Side chains at the interface of a minibinder and a bacterial NAD(P)-binding protein

The starting design is a helical minibinder of 74 residues that lays its second helix against a bacterial NAD(P)-binding domain-containing protein. All structures and effects on binding here are computed, and none has been tested by experiment.

Target sequence: MRITVFGAAGNVGGRVVEEALSRGHEVTAVVRDPARFSALPAGAEAAAGDASVVEDVVRLSGGRDLVVGATRPARGSEIEHVATATALAAGVARTGARLLVVGGAGSLTVPGTDGTAVIDDPAFVPVAWRAIAHACDRQLAIVRAAAGVDWTYLSPPALLEPGERTGRYRIGVDELIVDADGRSAISPEDLAVALLDEAERPRHRRARFTVGY

Starting binder sequence: MLKYYKKEFEDADNDFDFAYTVYQLLVYLRYSGFKLAKKFQKVANATSDREEMMEFLKTFFVELEEEEREMEKR

Predicted structure:
Amino acid sequence: MRITVFGAAGNVGGRVVEEALSRGHEVTAVVRDPARFSALPAGAEAAAGDASVVEDVVRLSGGRDLVVGATRPARGSEIEHVATATALAAGVARTGARLLVVGGAGSLTVPGTDGTAVIDDPAFVPVAWRAIAHACDRQLAIVRAAAGVDWTYLSPPALLEPGERTGRYRIGVDELIVDADGRSAISPEDLAVALLDEAERPRHRRARFTVGY
Amino acid sequence: MLKYYKKEFEDADNDFDFAYTVYQLLVYLRYSGFKLAKKFQKVANATSDREEMMEFLKTFFVELEEEEREMEKR
Repeated sequence: MRITVFGAAGNVGGRVVEEALSRGHEVTAVVRDPARFSALPAGAEAAAGDASVVEDVVRLSGGRDLVVGATRPARGSEIEHVATATALAAGVARTGARLLVVGGAGSLTVPGTDGTAVIDDPAFVPVAWRAIAHACDRQLAIVRAAAGVDWTYLSPPALLEPGERTGRYRIGVDELIVDADGRSAISPEDLAVALLDEAERPRHRRARFTVGY
Repeated sequence: MLKYYKKEFEDADNDFDFAYTVYQLLVYLRYSGFKLAKKFQKVANATSDREEMMEFLKTFFVELEEEEREMEKR
């Protein structure tokens, strides 16, 4: 496939580029600042672009099979989160590329809690920091509302912990994946495996799914 | 892993990255069985000010590293 990855120099984005290249895909790795090209995995085509700018998304998704959004807004404002989600959806709606968004765990439900969201559970998100965390949840709502977009939203589990690529993970839909010890975690490497597995064998069209160990 | 989180706090460009790291550290400390997880949660519940949190973290990471060493003796 021909794949464009926004946020390619980030923790998750870098592993997505590496996994896609290892599978023999053509990868355009996008960062906002060309100074960050040196941080990109070898073998990817480096490009400068801003996922919050619709015309950049159109330019960089044109003729592509897939766009991956793995961005974290540099300014961290609610407006920038909205702008990024809106521009990704609007841009791929114009070019016809499929959109995979790596998002957050906040809207997943916590097992054993009668549907309490992760973002509302103080064991995960301290009360004083909830307002900032809620701004990230709007990304899913914007993507979900996008007409004419072949979107998929991958929610990580509660803990994204550097580790190894094992190729092994479990799949869920709206509930946080927990192991036998009650832990919800995955490595960024295996998150990238899960994303590329979904890219190659679509199971969650116009849907959110989650993964974990 | 403590060095990883320490670097993430230092490198955070914005309030969302900082808040995300607060959340990740809390979850990591609870999952790893740190007794200091409760102290961290108490402080994190009491302030959303990045500067106040960074000031607390200067000495807190030293405490965490000490607890990590005690856990590794097992």

Near one end of helix 2, binder Phe16 sits among target residues including His81 and Ile132, and binder Asp17 forms a salt bridge with target Arg72. Farther along, binder Tyr23, Gln24, Val27 and Tyr31 gather around target Ala158 and Leu159. Helix 3 and the loop after it follow the target loop from Pro122 to Trp129. Each trial alters the best design so far, and only a predicted improvement is carried forward.

When it comes to Gln41Ser, predicted binding stays about where it was. In helix 3, the glutamine hydrogen bonds to the backbone of target Pro122, while the shorter serine finds no lasting partner. That bond appears dispensable, but without a gain Gln41 stays.

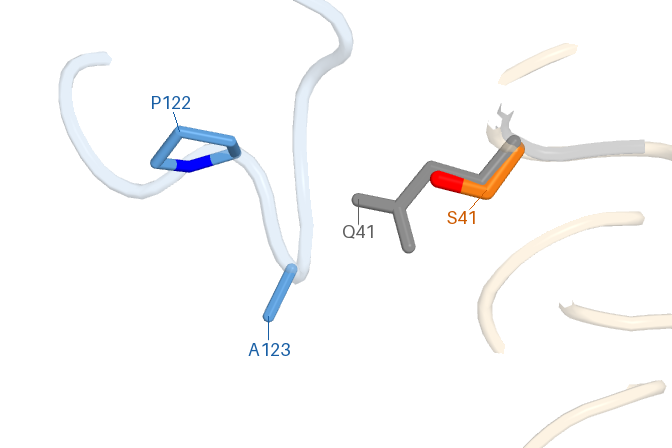
Gln41Ser near target Pro122 and Ala123, with the old side chain gray, the new one orange and target residues blue. Dashes in these pictures mark polar contacts in a single prediction; the description keeps to bonds found in a majority of the models.

In the event of Val27Tyr, affinity is expected to fall sharply. The valine rests against target Phe124 and Leu159, and with tyrosine the binder can no longer be placed reliably on the target. A plausible inference is that the ring is too large for this space. Val27 is retained.

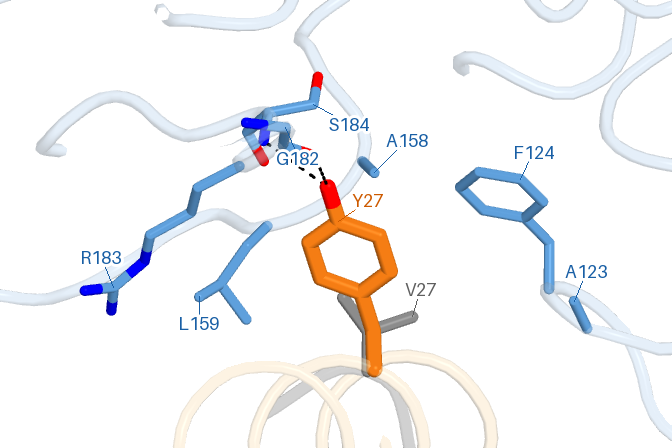
Val27Tyr among target Phe124, Leu159 and Arg183.

A change is made to the binder: Asn14Ile. The computed outcome is essentially no change in binding. In the loop before helix 2, the asparagine hydrogen bonds to the backbone of target Ala74 and touches Arg75 and Gly76. Isoleucine cannot make that bond but lies against Ala74 and Arg75, apparently an even trade. Asn14 stays.

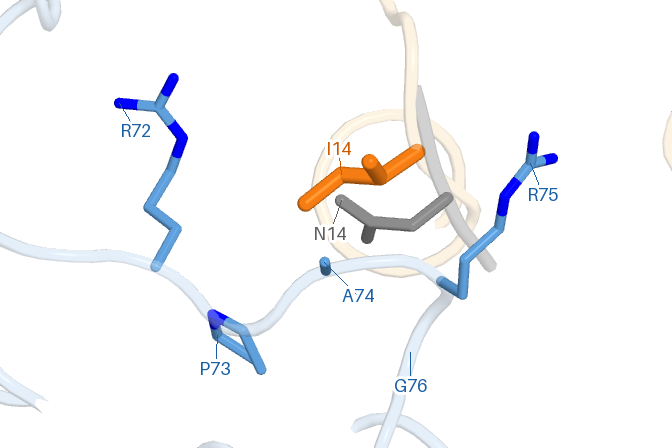
Asn14Ile beside target Ala74, Arg75 and Gly76.

The binder is altered by Asn14Trp, and its modelled grip is kept much as it was. The indole covers target Ala74, Arg75 and Gly76, again without the hydrogen bond. This loop position seems tolerant of very different side chains, and the change is set aside.

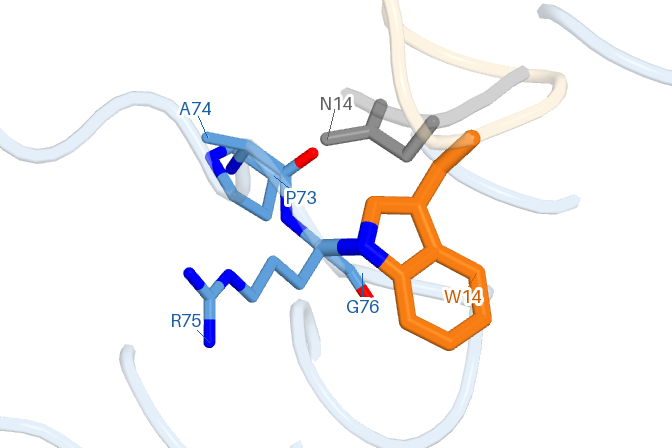
Asn14Trp with the target stretch from Pro73 to Gly76.

With Arg30Ile, predicted binding holds about level. The arginine, late in helix 2, only grazes target Ala123, whereas isoleucine settles against it, and binder Asn45 gains contact with target Pro126. The added packing seems too modest to matter, so Arg30 remains.

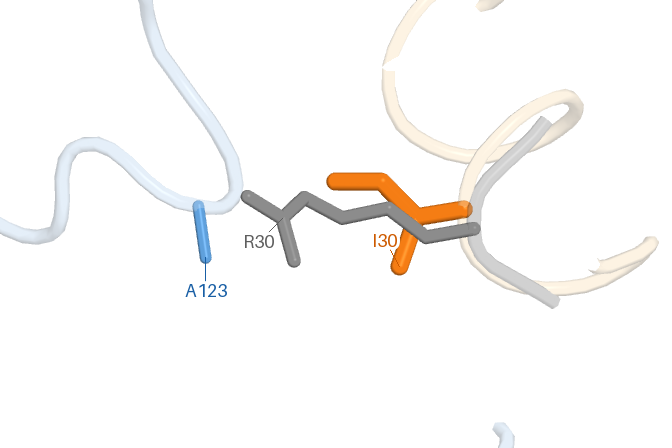
Arg30Ile next to target Ala123.

In the event of Thr47Asn, affinity is expected to increase. Both residues, in the loop after helix 3, hydrogen bond to target Trp129 through their own backbone. Elsewhere, binder Tyr20 now meets target Arg72 and binder Asn45 meets target Pro126. Those same contacts appear with Gln41Ser to no benefit, so they do not by themselves explain the gain. Asn47 is carried forward.

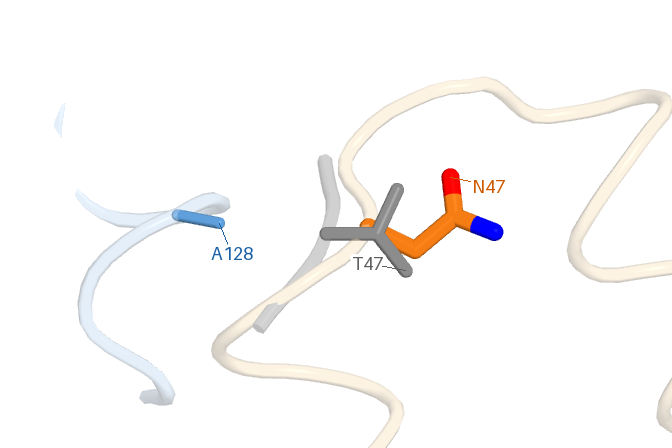
Thr47Asn near target Ala128.

The next change is Ser48Thr, and the predicted outcome is about the same binding. This loop serine touches target Ala128, and threonine, with its extra methyl group, reaches Trp129 as well. The wider contact brings no evident advantage, and Ser48 stays.

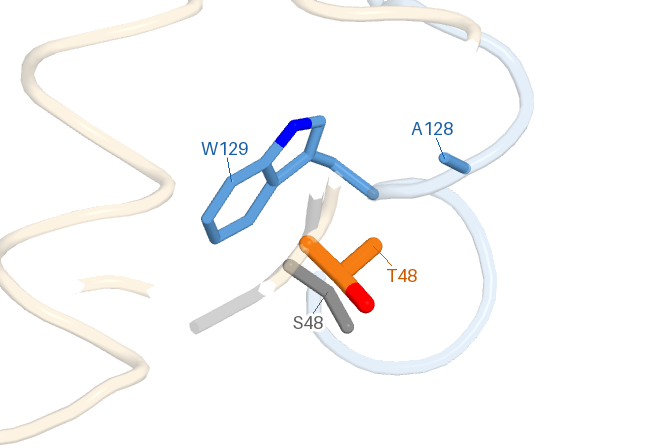
Ser48Thr with target Ala128 and Trp129.

The binder is altered by Ala19Gly, and its modelled grip is thereby tightened. In helix 2, the alanine methyl presses on target Trp129 and Ile132, while glycine only brushes Trp129. Less packing and a residue that usually destabilizes helices would ordinarily be drawbacks. Removing the methyl may let the helix seat more comfortably, though the contacts do not establish this. Gly19 joins Asn47 in the best design so far.

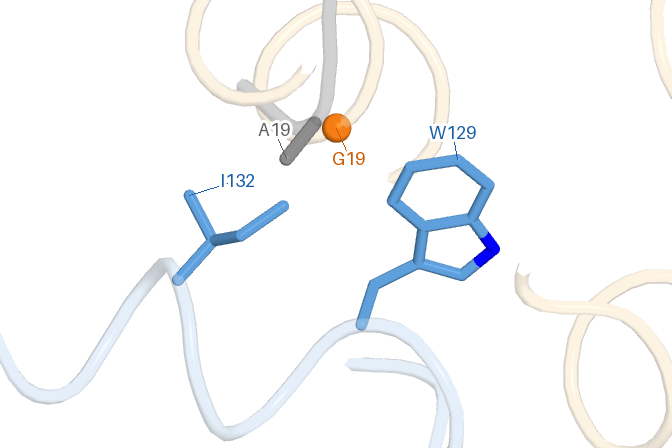
Ala19Gly beside target Trp129 and Ile132.

Now, when it comes to Phe16Tyr, computed binding stays roughly where it was. The phenylalanine at this stage contacts target Pro73, His81, Ile132 and Cys136. Tyrosine keeps these and adds Gly76, suggesting that the site accepts a hydroxyl without rewarding it. Phe16 is retained.

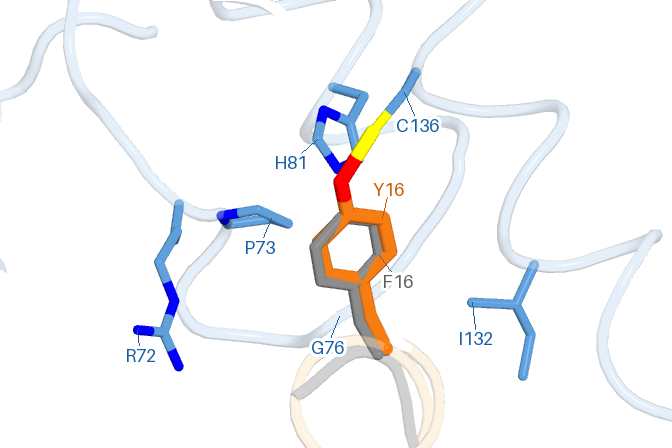
Phe16Tyr among target Pro73, His81, Ile132 and Cys136.

With Tyr23Lys, affinity is expected to stay about level. The tyrosine, midway along helix 2, lies against target Phe124 and Val125 and hydrogen bonds to the backbone of Ala158. Lysine keeps only the Val125 contact, and binder Val22 leaves target Pro126, while binder Tyr28 gains target Leu159. Tyr23 stays, though it seems to contribute less than its contacts suggest.

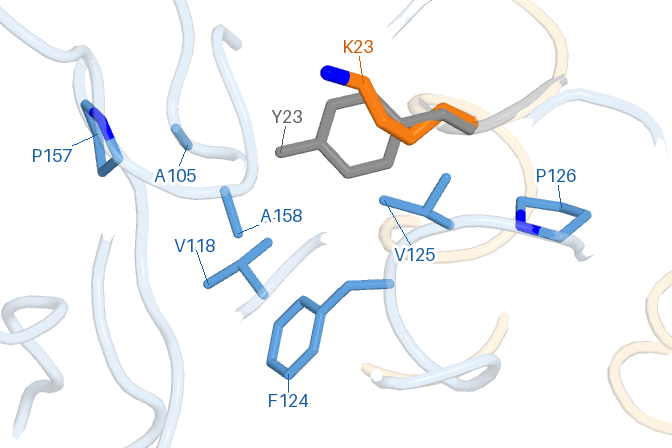
Tyr23Lys near target Phe124, Val125 and Ala158.

A change is made to the binder: Tyr31Leu. The predicted outcome for binding is a steep decline. At the end of helix 2, the tyrosine packs against target Leu159, Arg183 and Ser184, bonds to Arg183 through its own backbone, and hydrogen bonds to the backbone of Ser184. Leucine still touches Arg183 and Ser184 but loses Leu159 and the hydrogen bonds, and a new bond from binder Ser32 to target Arg183 does not compensate. The site probably needs tyrosine's reach and polar tip, so Tyr31 is kept.

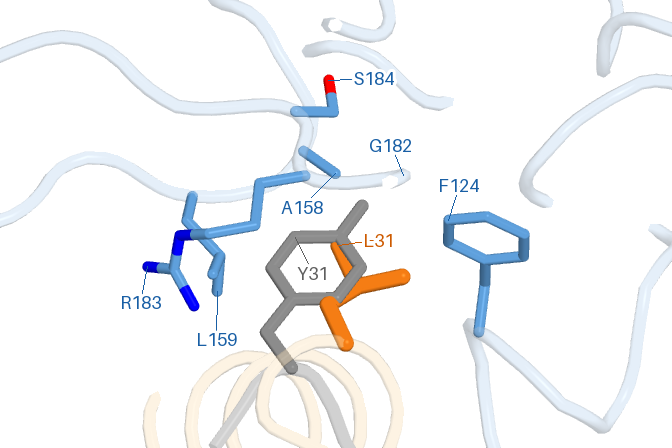
Tyr31Leu with target Leu159, Arg183 and Ser184.

The binder is altered by Tyr23Gln, which tightens its predicted grip. Like lysine, glutamine touches only target Val125, giving up Phe124 and the contact and bond with Ala158. Here, however, binder Phe16, Tyr20 and Met53 gain contacts with target Ala131, Ile132 and Trp129, respectively, while a few others lapse, including binder Phe16 with target Pro73. Since lysine brings no gain, removing the ring is not a sufficient explanation, and the benefit may lie in this wider resettling. Gln23 is carried forward.

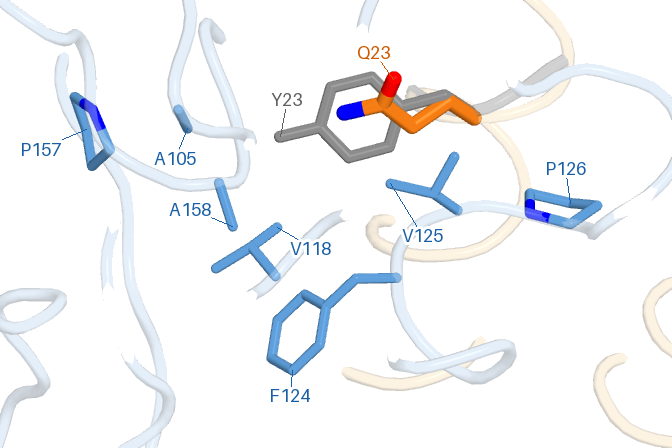
Tyr23Gln near target Phe124, Val125 and Ala158.

When it comes to Phe16Trp, predicted binding gets worse. The phenylalanine now nestles between target Gly76, Ser77, Glu78 and His81 on one hand and Ala131, Ile132 and Ala135 on the other. Tryptophan hydrogen bonds to His81 but shifts toward target Arg72, Pro73 and Cys136, and binder Tyr20 and Met53 lose their newly gained contacts. The larger ring probably disturbs the seating more than its bond repays. Phe16 stays.

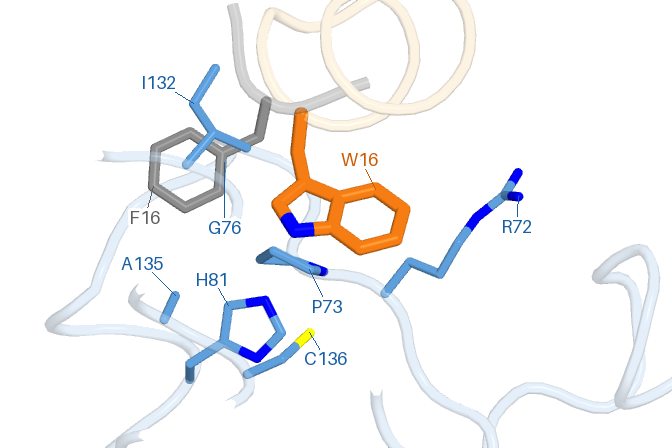
Phe16Trp among target Arg72, Pro73, His81 and Ile132.

In the event of Gln24Tyr, affinity is expected to decrease greatly. From the middle of helix 2, the glutamine hydrogen bonds to the backbone of target Ala158 and Leu160 while resting on Leu159. Tyrosine lies against Leu159 and Leu160 without those bonds. An amide can both donate and accept at an exposed strand backbone, and a bulky ring apparently cannot stand in for it. Gln24 is retained.

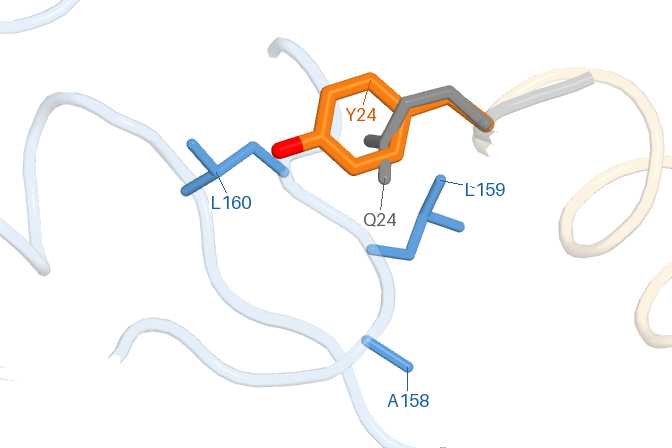
Gln24Tyr beside target Ala158, Leu159 and Leu160.

The change Gln23Phe is made, and the computed outcome is little difference in binding. Where glutamine touches only target Val125, phenylalanine also reaches Pro126, Trp129, Ile132 and Ala133. Meanwhile, binder Phe16 trades target Ser77, Glu78 and Ala131 for Pro73 and Cys136. Gains in one place may be offset in another, and Gln23 stays.

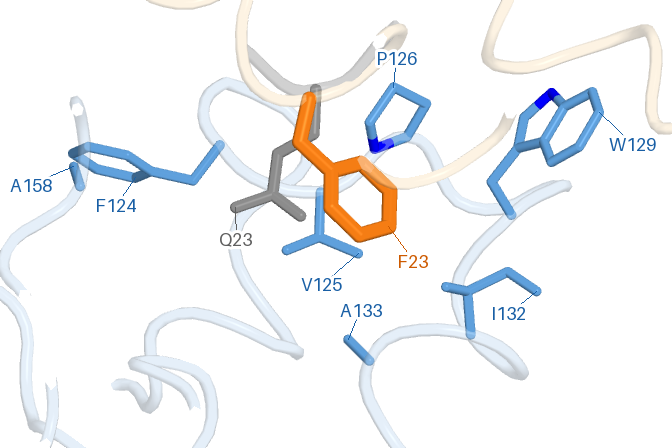
Gln23Phe with target Val125, Pro126, Trp129 and Ile132.

The best design overall is Ala19Gly+Tyr23Gln+Thr47Asn. It is predicted to bind far better than the start, and its interface is modelled with confidence.

Final binder sequence: MLKYYKKEFEDADNDFDFGYTVQQLLVYLRYSGFKLAKKFQKVANANSDREEMMEFLKTFFVELEEEEREMEKR

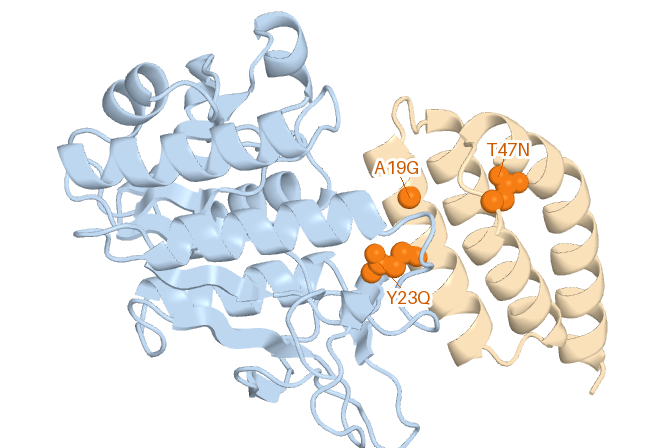
The final complex, with the target pale blue, the binder pale orange and the changes Ala19Gly+Tyr23Gln+Thr47Asn as orange spheres.

For this target, the predictions favor an interface carried by binder helix 2. They call for the amide of Gln24 against the target backbone at Ala158 and Leu160, a compact Val27 beside target Phe124, and Tyr31 spanning target Leu159, Arg183 and Ser184. Position 16 suits a single aromatic ring, phenylalanine or tyrosine, between target His81 and Ile132. The salt bridge from binder Asp17 to target Arg72 is present in both the starting and final designs, though no trial tests it.

The predictions also favor glycine over alanine at binder position 19, asparagine over threonine at 47, and glutamine at 23, where phenylalanine does about as well. Positions 14, 30, 41 and 48 tolerate the changes tried. The choices to avoid are tryptophan at 16, tyrosine at 24 or 27, and leucine at 31. Extra contact alone is a poor guide to predicted binding, and fit and well-placed hydrogen bonds appear to count for more.